The target is a putative pre-16S rRNA nuclease from Bacteroidota.

Target sequence: MGRIIGLDYGIKKTGISVTDPLQIIVNPLTVISTDELLAYLIKYAEGEEIEKIVIGEPKHKDGNPVYFEKDIQLFILKLQKHFPEIEIDRQDEDYTSAEAKELIKKLNLKKKKRQDKTLVDKLSSVLILQRYLKHI

Starting binder sequence: MNKEEFEKDLYELLIKLRKKYPDQKGGNMLYDEEGKPLIISVSVLEKDIKKIEKEYKEYLKKYKDVQIVYIIIPN

Predicted starting complex, target first:
Amino acid sequence: MGRIIGLDYGIKKTGISVTDPLQIIVNPLTVISTDELLAYLIKYAEGEEIEKIVIGEPKHKDGNPVYFEKDIQLFILKLQKHFPEIEIDRQDEDYTSAEAKELIKKLNLKKKKRQDKTLVDKLSSVLILQRYLKHI
Amino acid sequence: MNKEEFEKDLYELLIKLRKKYPDQKGGNMLYDEEGKPLIISVSVLEKDIKKIEKEYKEYLKKYKDVQIVYIIIPN
């Protein structure tokens, strides 16, 4: 049984989430520069078993693919070359950023404590994977 | 706090709850910059929220600094 990775792929930065080996809890892993993404995943896979990678499918409001969908497809080809045994899947990102903001509003954080300013970016990749897993 | 112990306790709870509430979904976890658990969010069916809320609070009493958020899923 391997972990599932979730990717909120962006042109400049990518949010990464990961499940535990039982695929029950989705954890934020990091937000990195997209040009470092492949190297990061290669290094991560040296220490952890990956069963599947789920990549968000962002779309315009009219339902058409975003302009960088071709970049995502090229990245998928690179993943398949490096990880021929890992299944790669897509998850519609519709409303995930709004869901992340709603989740943050529901959090009764200790308002006097400093918060991680990248929390929304981390949650977007988490919600992509949770939606894929049917948690939400 | 021992992150590995927290995650082990959480796994045991989630397995127990899946047996009692077979429709229960999973969740997510967020950490602060130091790696301490900060927030756990769990997806719970509307019909089960009151009972499951009690189970999480009871099981995780020793982790007082962790906030729990419930994402309510329609039945």
């Amino acid at each position: 049984m391997g972990r599932i990775i979730g990717l909120d792929y962006g042109i400049k930065k990518t949010g990464i989430s990961v499940t535990d080996p039982l695929q029950i809890i989705v954890n934020p892993l990091t937000v990195i520069s997209t040009d470092e993404l492949l190297a990061y995943l290669i290094k991560y896979a040296e220490g952890e078993e990956i069963e599947k990678i789920v990549i968000g499918e962002p779309k315009h409001k009219d339902g058409n693919p975003v302009y960088f969908e071709k970049d995502i497809q090229l990245f998928i080809l690179k993943l398949q070359k490096h990880f021929p045994e890992i299944e790669i899947d897509r998850q519609d990102e519709d409303y995930t950023s709004a869901e992340a903001k709603e989740l943050i509003k529901k959090l009764n954080l200790k308002k006097k404590k400093r918060q991680d300013k990248t929390l929304v970016d981390k949650l977007s990749s988490v919600l992509i994977l949770q939606r894929y897993l049917k948690h939400i | 706090m021992n992150k590995e112990e927290f995650e082990k306790d959480l796994y045991e709870l989630l397995i127990k709850l899946r047996k009692k509430y077979p429709d229960q979904k999973g969740g997510n976890m967020l950490y602060d910059e130091e790696g301490k658990p900060l927030i756990i969010s769990v997806s719970v069916l509307e019909k089960d929220i009151k009972k499951i809320e009690k189970e999480y609070k009871e099981y995780l009493k020793k982790y007082k600094d962790v906030q729990i958020v419930y994402i309510i899923i329609p039945n």

All structures described here, and every gain, loss or lack of change in binding, are computed predictions rather than measurements.

Candidate 1 swaps binder glycine 27 to asparagine, glutamate 33 to histidine and isoleucine 71 to phenylalanine, and is a poorer predicted binder than the starting design, which remains the incumbent. Originally, Gly27 forms backbone hydrogen bonds with target Ile24, Val26, Gln130 and His135, Glu33 lies near the similarly charged target Asp116, and Ile71 rests against target Ile136. The candidate cannot be placed reliably on the target, and the effects of its swaps cannot be separated.

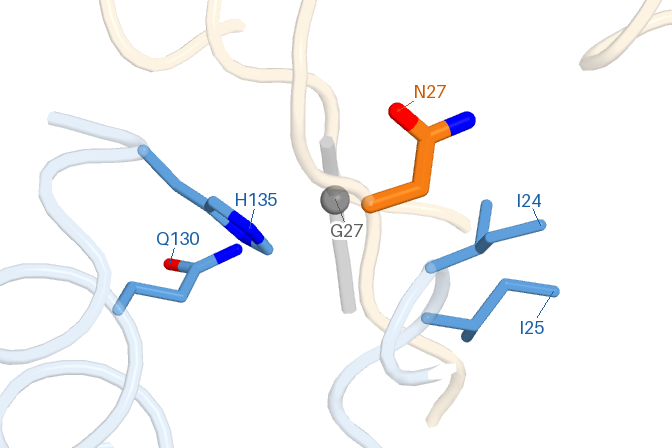
Binder glycine 27 to asparagine near target Ile24, Ile25, Gln130 and His135, with the old residue gray, the new one orange and target residues blue. Throughout, dashed lines are the polar contacts of just the one model drawn; the discussion ignores those that don't recur across predictions.

Candidate 2, with only glycine 27 to proline, is a much poorer predicted binder. No dependable model of the complex emerges. Proline lacks an amide hydrogen and restricts the backbone, so it probably disrupts the pairing of the binder's first strand with target Ile24 and Val26.

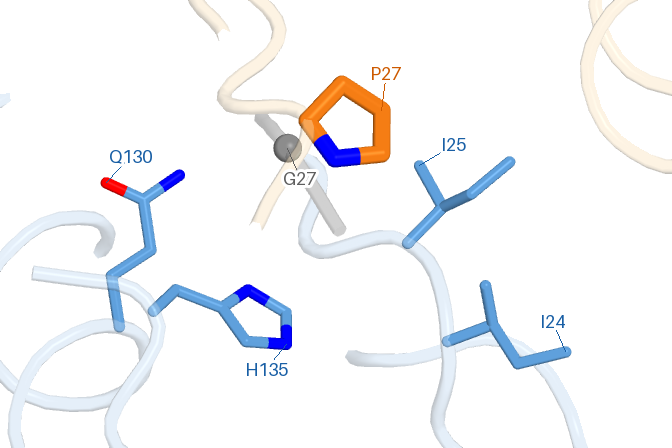
Binder glycine 27 to proline, with target Ile24, Ile25, Gln130 and His135.

Swapping glutamine 67 to leucine makes candidate 3 a poorer predicted binder. Gln67, in the binder's third strand, only grazes target Leu107 and Asn108. The leucine variant's placement is uncertain, and such marginal contacts do not explain the decline.

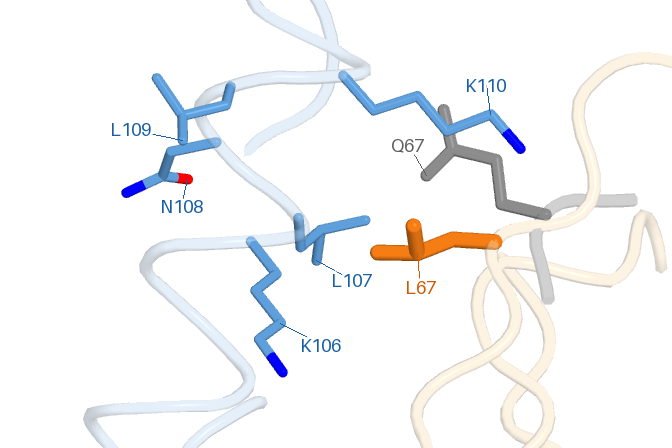
Binder glutamine 67 to leucine beside target residues Lys106 through Lys110.

Candidate 4 combines methionine 29 to isoleucine, isoleucine 39 to phenylalanine and isoleucine 71 to tyrosine, and is comparable to the incumbent as a predicted binder. Binder residue 29 still touches target Ile25 and pairs with the backbone of Val26. Residue 39 keeps target Leu107 while trading Leu109 for Leu103, residue 71 stays on target Ile136, and binder Gln67 settles against target Leu107. The swaps appear to exchange one set of nonpolar contacts for a similar one.

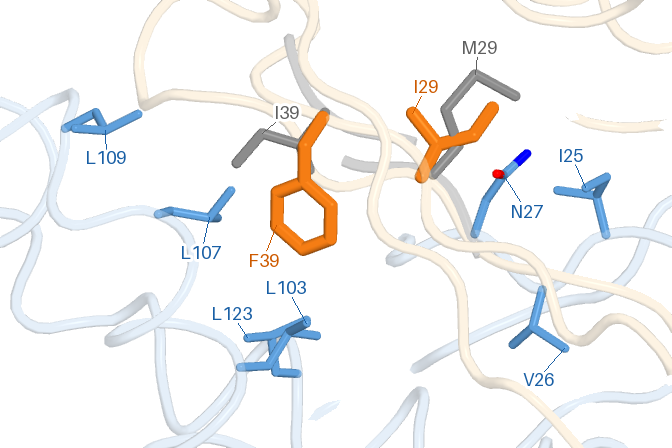
Binder methionine 29 to isoleucine and isoleucine 39 to phenylalanine, with target residues including Ile25, Val26, Leu103, Leu107 and Leu109.

In candidate 5, isoleucine 73 to lysine leaves predicted binding about the same. The isoleucine, in a binder loop, lies against target Ile136, whereas lysine only brushes Lys134, His135 and Ile136. Binder Ser43 also loses its packing with target His135. These contacts with the target's tail seem to contribute little here.

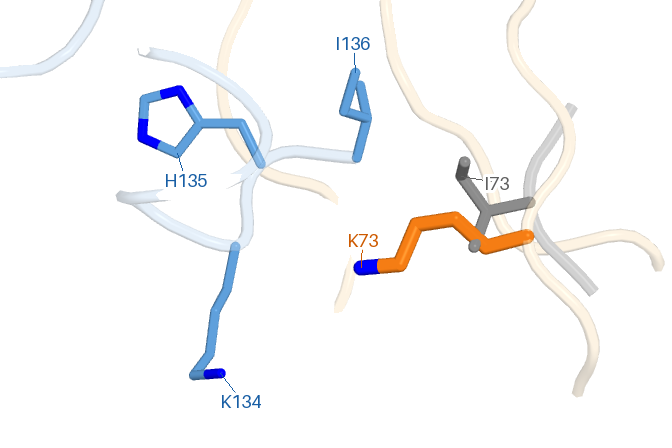
Binder isoleucine 73 to lysine near target Lys134, His135 and Ile136.

Candidate 6 changes methionine 29 to serine and is neither a better nor a poorer predicted binder. Serine gives up contact with target Ile25, keeps the backbone pairing with Val26 and adds hydrogen bonds to Asn27. Elsewhere, binder Gln67 meets target Asn108, while binder Asn28 and Ser43 lose packing against target Val26 and His135, respectively. The polar gains may offset these losses.

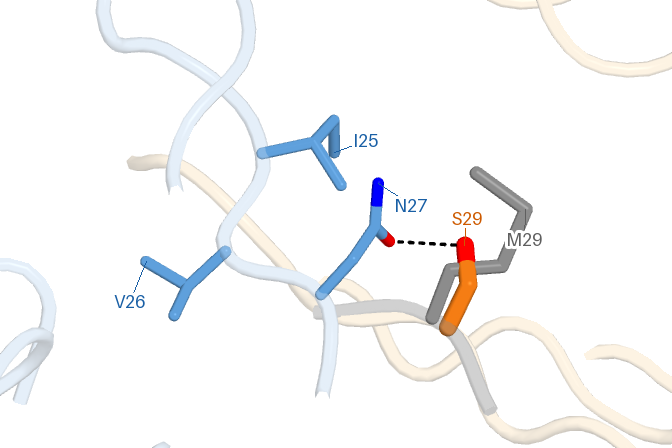
Binder methionine 29 to serine alongside target Ile25, Val26 and Asn27.

With leucine 14 to alanine, asparagine 28 to glutamate and leucine 30 to tyrosine, candidate 7 is roughly level with the incumbent in predicted binding. Ala14, in the binder's first helix, surrenders most of leucine's contact with target Ile24 and Ile25, although binder Tyr11 now reaches Ile25. Glu28 still sits against target Val26, Val126 and Gln130 but lacks asparagine's hydrogen bond to Gln130. Tyr30 retains target Pro28 and Leu123 and exchanges Leu119 for Leu107. Opposing effects could be hidden in this combination.

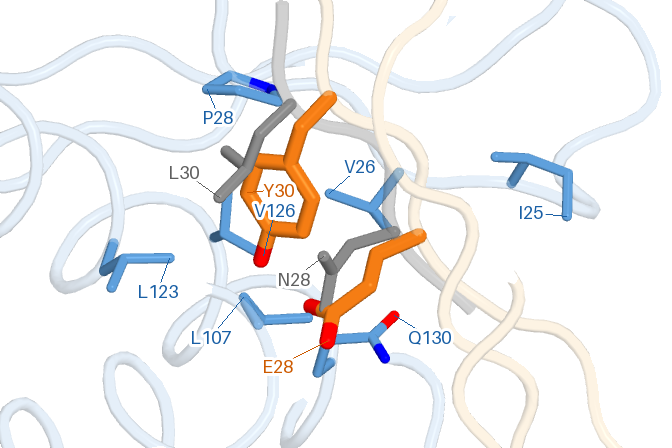
Binder asparagine 28 to glutamate and leucine 30 to tyrosine, with target residues including Val26, Pro28, Leu107, Leu123, Val126 and Gln130.

Candidate 8, lysine 36 to asparagine, is an essentially equivalent predicted binder. Neither side chain makes a lasting contact with the target from this position in the binder's second strand, which fits the neutral result.

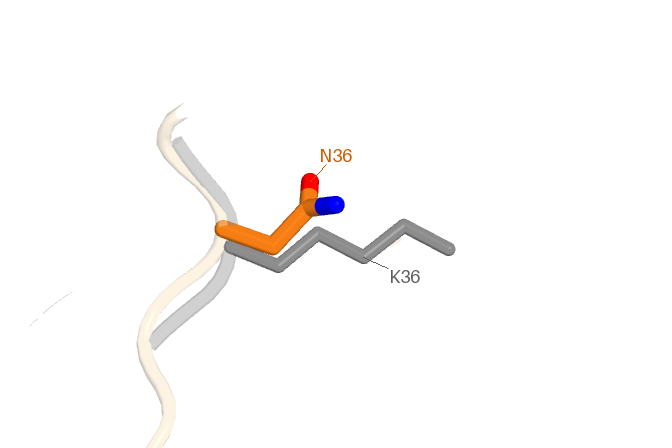
Binder lysine 36 to asparagine, with no target residue near enough to be drawn.

Candidate 9 carries lysine 25 to tyrosine, isoleucine 39 to valine and valine 69 to leucine, and is a poorer predicted binder. In the incumbent, Lys25 leans on target His135, Ile39 on target Leu107 and Leu109, and Val69 on target Leu107. The new complex is too uncertain to show which contacts suffer or which swap is responsible.

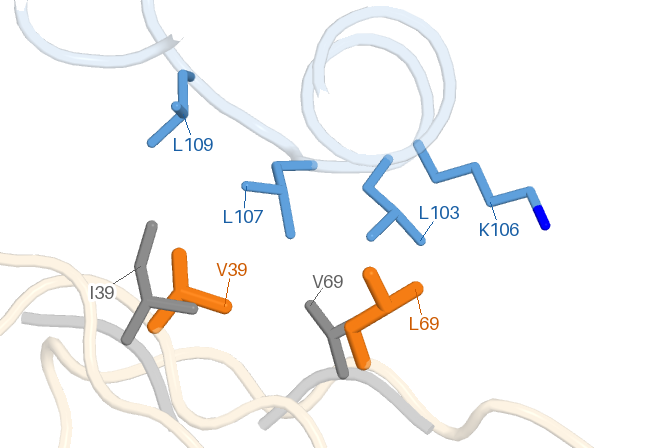
Binder valine 69 to leucine and isoleucine 39 to valine near target Leu103, Lys106, Leu107 and Leu109.

Arginine 18 to proline, glycine 27 to isoleucine and isoleucine 71 to valine together make candidate 10 a poorer predicted binder. Beforehand, binder Arg18 skims target Ile24, Gly27 pairs with the target backbone and Ile71 touches target Ile136; afterwards there is no reliable bound arrangement. Proline may distort the first helix, and isoleucine may crowd the strand pairing. Each replacement of Gly27 accompanies a decline, though only candidate 2 isolates that position.

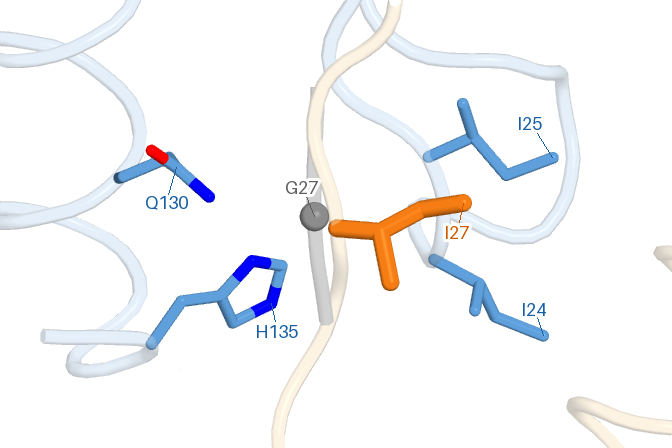
Binder glycine 27 to isoleucine among target Ile24, Ile25, Gln130 and His135.

Candidate 11 swaps asparagine 28 to alanine and is a much better predicted binder, becoming the incumbent. This first-strand residue keeps its contact with target Val26 and Gln130 but loses contact with Val126 and the hydrogen bond to Gln130. Binder Tyr31 gains contact with target Pro28. A methyl group plausibly suits this partly nonpolar site better than a larger polar group that must shed water, a reading compatible with the lack of gain from glutamate in candidate 7.

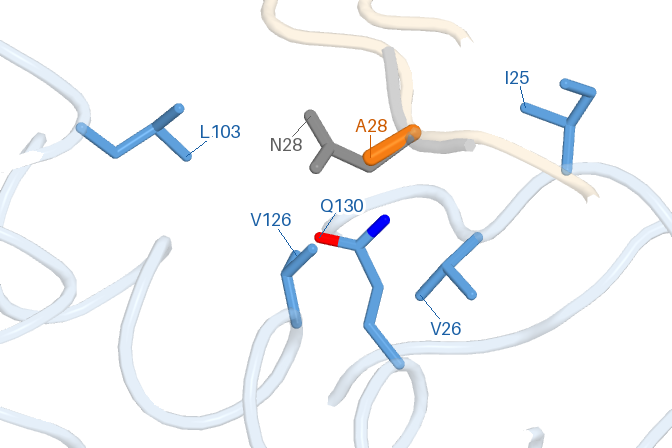
Binder asparagine 28 to alanine, with target Ile25, Val26, Leu103, Val126 and Gln130.

Adding valine 42 to serine gives candidate 12, a much better predicted binder that takes over as incumbent, with Ala28 retained. Valine in this binder loop has no persistent target contact, whereas serine lies against target His135, and the binder shifts on the target. In the first helix, Leu10 now meets target Ile25 and Tyr11 meets target Leu22 and Ile24, while Ile15 leaves Leu22. Binder Tyr31 loses its hydrogen bond to target Asn27 and its contact with Pro28. The benefit may owe as much to this repositioning as to the serine's own contact.

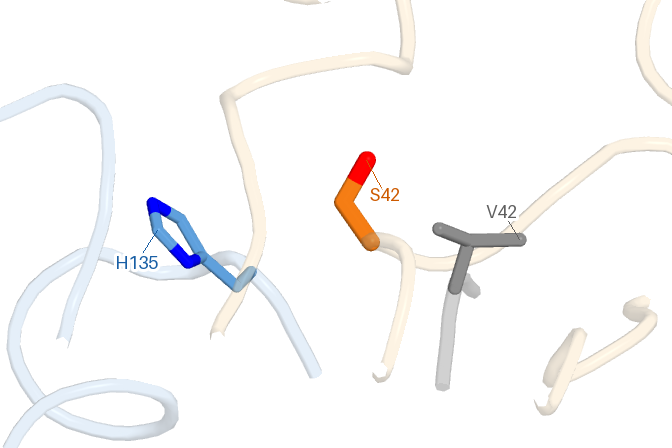
Binder valine 42 to serine beside target His135, with the earlier binder superimposed on the new pose.

Candidate 13, leucine 38 to alanine, is a much poorer predicted binder than this incumbent. Leu38, in the binder's second strand, presses against target Leu107, which alanine scarcely reaches. Binder Gly27 loses its hydrogen bond to target His135, and binder Leu30 and Ile40 lose packing with target Val126 and Gln130. New contacts from binder Ile40 and Val69 to target Leu103 and Lys106 apparently do not compensate.

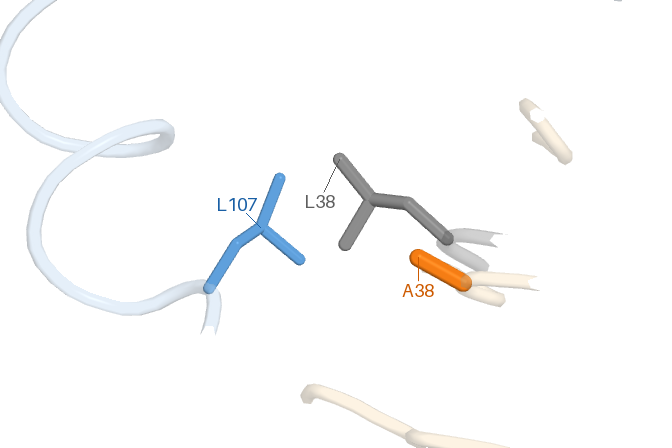
Binder leucine 38 to alanine opposite target Leu107.

Serine 43 to methionine makes candidate 14 a much poorer predicted binder. Both residues pair with target His135 through the main chain, but methionine replaces serine's additional hydrogen bond to the His135 backbone with packing. Binder Ser42 gains a hydrogen bond to target Gln130, while binder Gly27 loses its bond to His135 and binder Ile40 its packing with Gln130. A small hydroxyl side chain seems better suited to holding the target's tail.

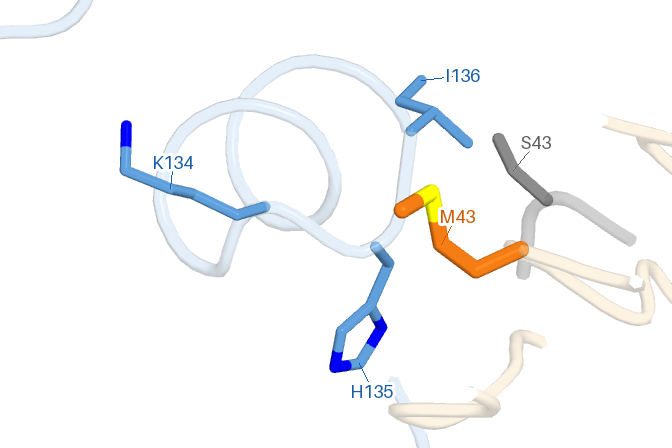
Binder serine 43 to methionine, with target Lys134, His135 and Ile136.

Candidate 15 brings together arginine 18 to methionine, lysine 25 to phenylalanine and isoleucine 40 to leucine, and is a far poorer predicted binder. In the incumbent, Arg18 lightly touches target Leu22 and Ile24, Lys25 lies along target Lys134 and His135, and Ile40 holds target Gln130 by packing and a backbone hydrogen bond. The candidate has no trustworthy placement. Like candidate 9, it puts an aromatic ring at binder position 25, but neither tests that change alone.

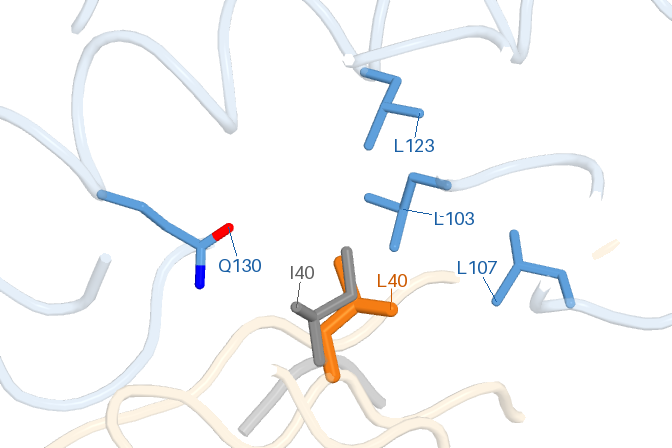
Binder isoleucine 40 to leucine near target Leu103, Leu107, Leu123 and Gln130.

In candidate 16, methionine 29 to glycine yields a much poorer predicted binder. The backbone hydrogen bonds to target Val26 and Asn27 survive, but binder Lys25, Gly27 and Leu30 lose contacts with target Lys134, His135 and Val126, respectively. Binder Tyr11 and Gln67 gain contacts with target Ile25 and Asn108. Since isoleucine and serine are tolerated here in the starting design, the cause may be glycine's flexibility loosening the strand more than the loss of methionine's bulk.

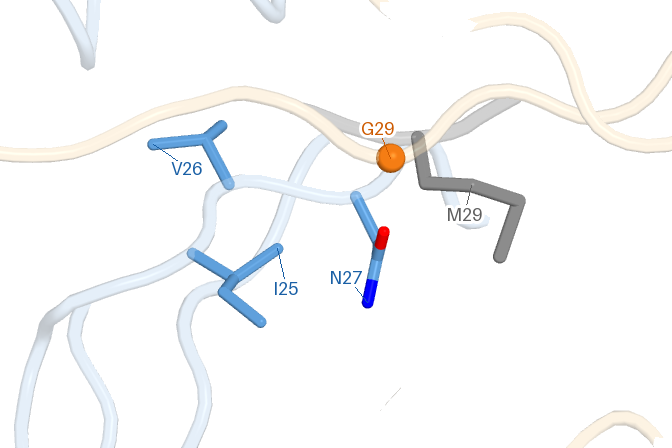
Binder methionine 29 to glycine alongside target Ile25, Val26 and Asn27.

Candidate 17 changes leucine 10 to tryptophan and is a far poorer predicted binder. Either side chain reaches target Ile25 from the first helix. Binder Tyr11, Ser42 and Val69 gain contacts, but binder Lys25 leaves target Lys134, and binder Gly27 and Met29 lose backbone hydrogen bonds to target His135 and Asn27. The large ring may nudge the first strand out of its favored position.

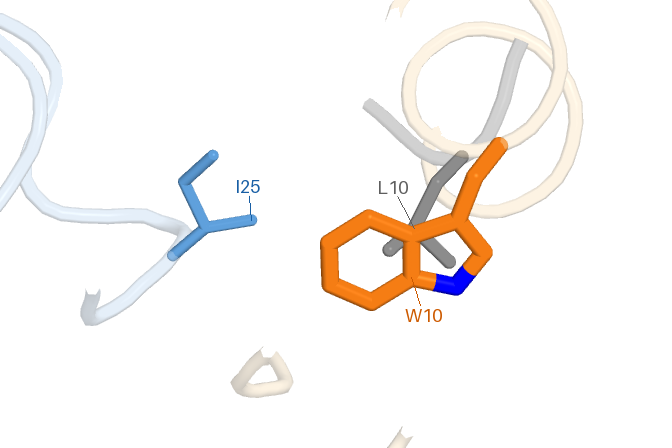
Binder leucine 10 to tryptophan next to target Ile25.

Candidate 18, with tyrosine 11 to leucine, glutamate 33 to serine and isoleucine 73 to arginine, is a better predicted binder, and all three swaps pass into the incumbent. Binder Tyr11 hydrogen-bonds to target Asp20 and touches Asp20, Leu22 and Ile24, whereas leucine lies on the nonpolar pair Ile24 and Ile25. Ser33 makes no stable contact but removes a negative charge near target Asp116. Residue 73 has no lasting target contact before or after, and binder Val69 gains target Lys106. Better nonpolar packing and less repulsion are both plausible, though neither is isolated.

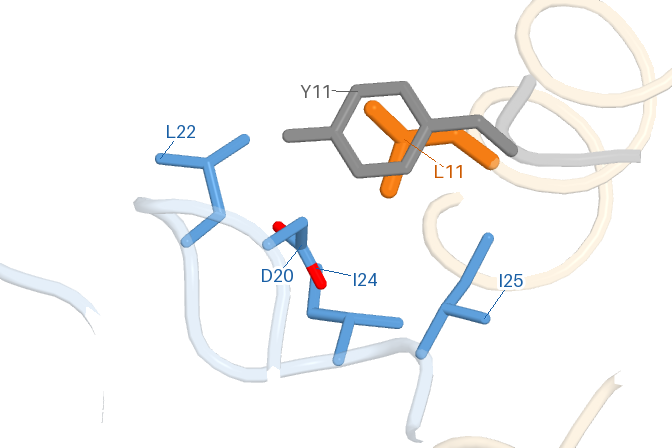
Binder tyrosine 11 to leucine, with target Asp20, Leu22, Ile24 and Ile25.

Candidate 19 applies leucine 38 to alanine to this incumbent and is a poorer predicted binder, so the swap is not kept. This time alanine stays in contact with target Leu107, and no lost partner explains the decline. Taken with candidate 13, the result suggests that leucine's larger nonpolar surface matters.

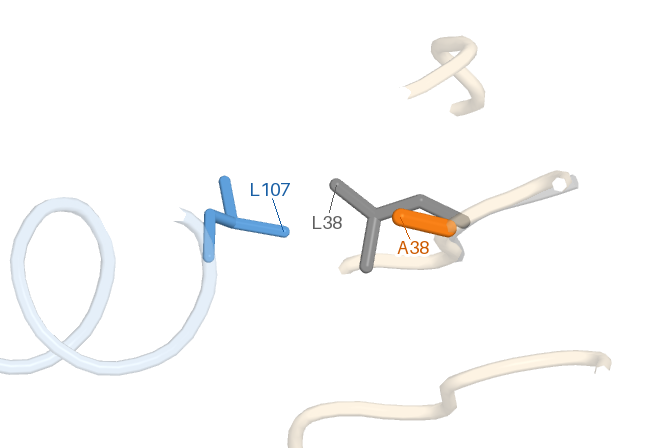
Binder leucine 38 to alanine, shown with target Leu107.

The best design overall is candidate 18, a much better predicted binder than the start. It carries tyrosine 11 to leucine, asparagine 28 to alanine, glutamate 33 to serine, valine 42 to serine and isoleucine 73 to arginine, and its interface is modelled with confidence.

Final binder sequence: MNKEEFEKDLLELLIKLRKKYPDQKGGAMLYDSEGKPLIISSSVLEKDIKKIEKEYKEYLKKYKDVQIVYIIRPN

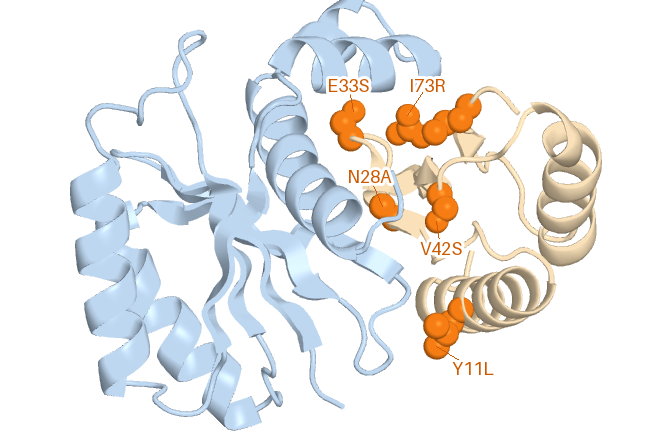
The whole final complex, with the target pale blue, the binder pale orange and side chains that differ from the start as orange spheres.

The predictions favor a binder whose first strand pairs with the backbone of target Ile24 and Val26 through binder positions 27 and 29. They prefer glycine at 27 and a small nonpolar side chain, alanine, at 28. Position 29 accepts methionine, isoleucine or serine, at least in the starting design. Aliphatic side chains surround this pairing: binder Leu10, Leu11, Leu14 and Ile15 together cover target Ile24 and Ile25, binder Leu30 meets target Pro28, Leu123 and Val126, and binder Leu38 lies against target Leu107.

At the target's tail, the predictions favor serines at binder positions 42 and 43, one resting against target His135 and the other hydrogen-bonding to its backbone. Other modelled contacts are not tested singly: binder Lys25 with target Lys134 and His135, Ile40 with target Gln130, Val69 with target Lys106, Ile71 with target Leu103 and Ile136, and a salt bridge from binder Glu34 to target Lys113.

The binder substitutions that the predictions most clearly disfavor are proline at 27, glycine at 29, tryptophan at 10, alanine at 38 and methionine at 43, followed by leucine at 67. More tentatively, because the evidence comes from combined swaps, they argue against other side chains at 27, aromatic rings at 25 and a negative charge at 33 facing target Asp116.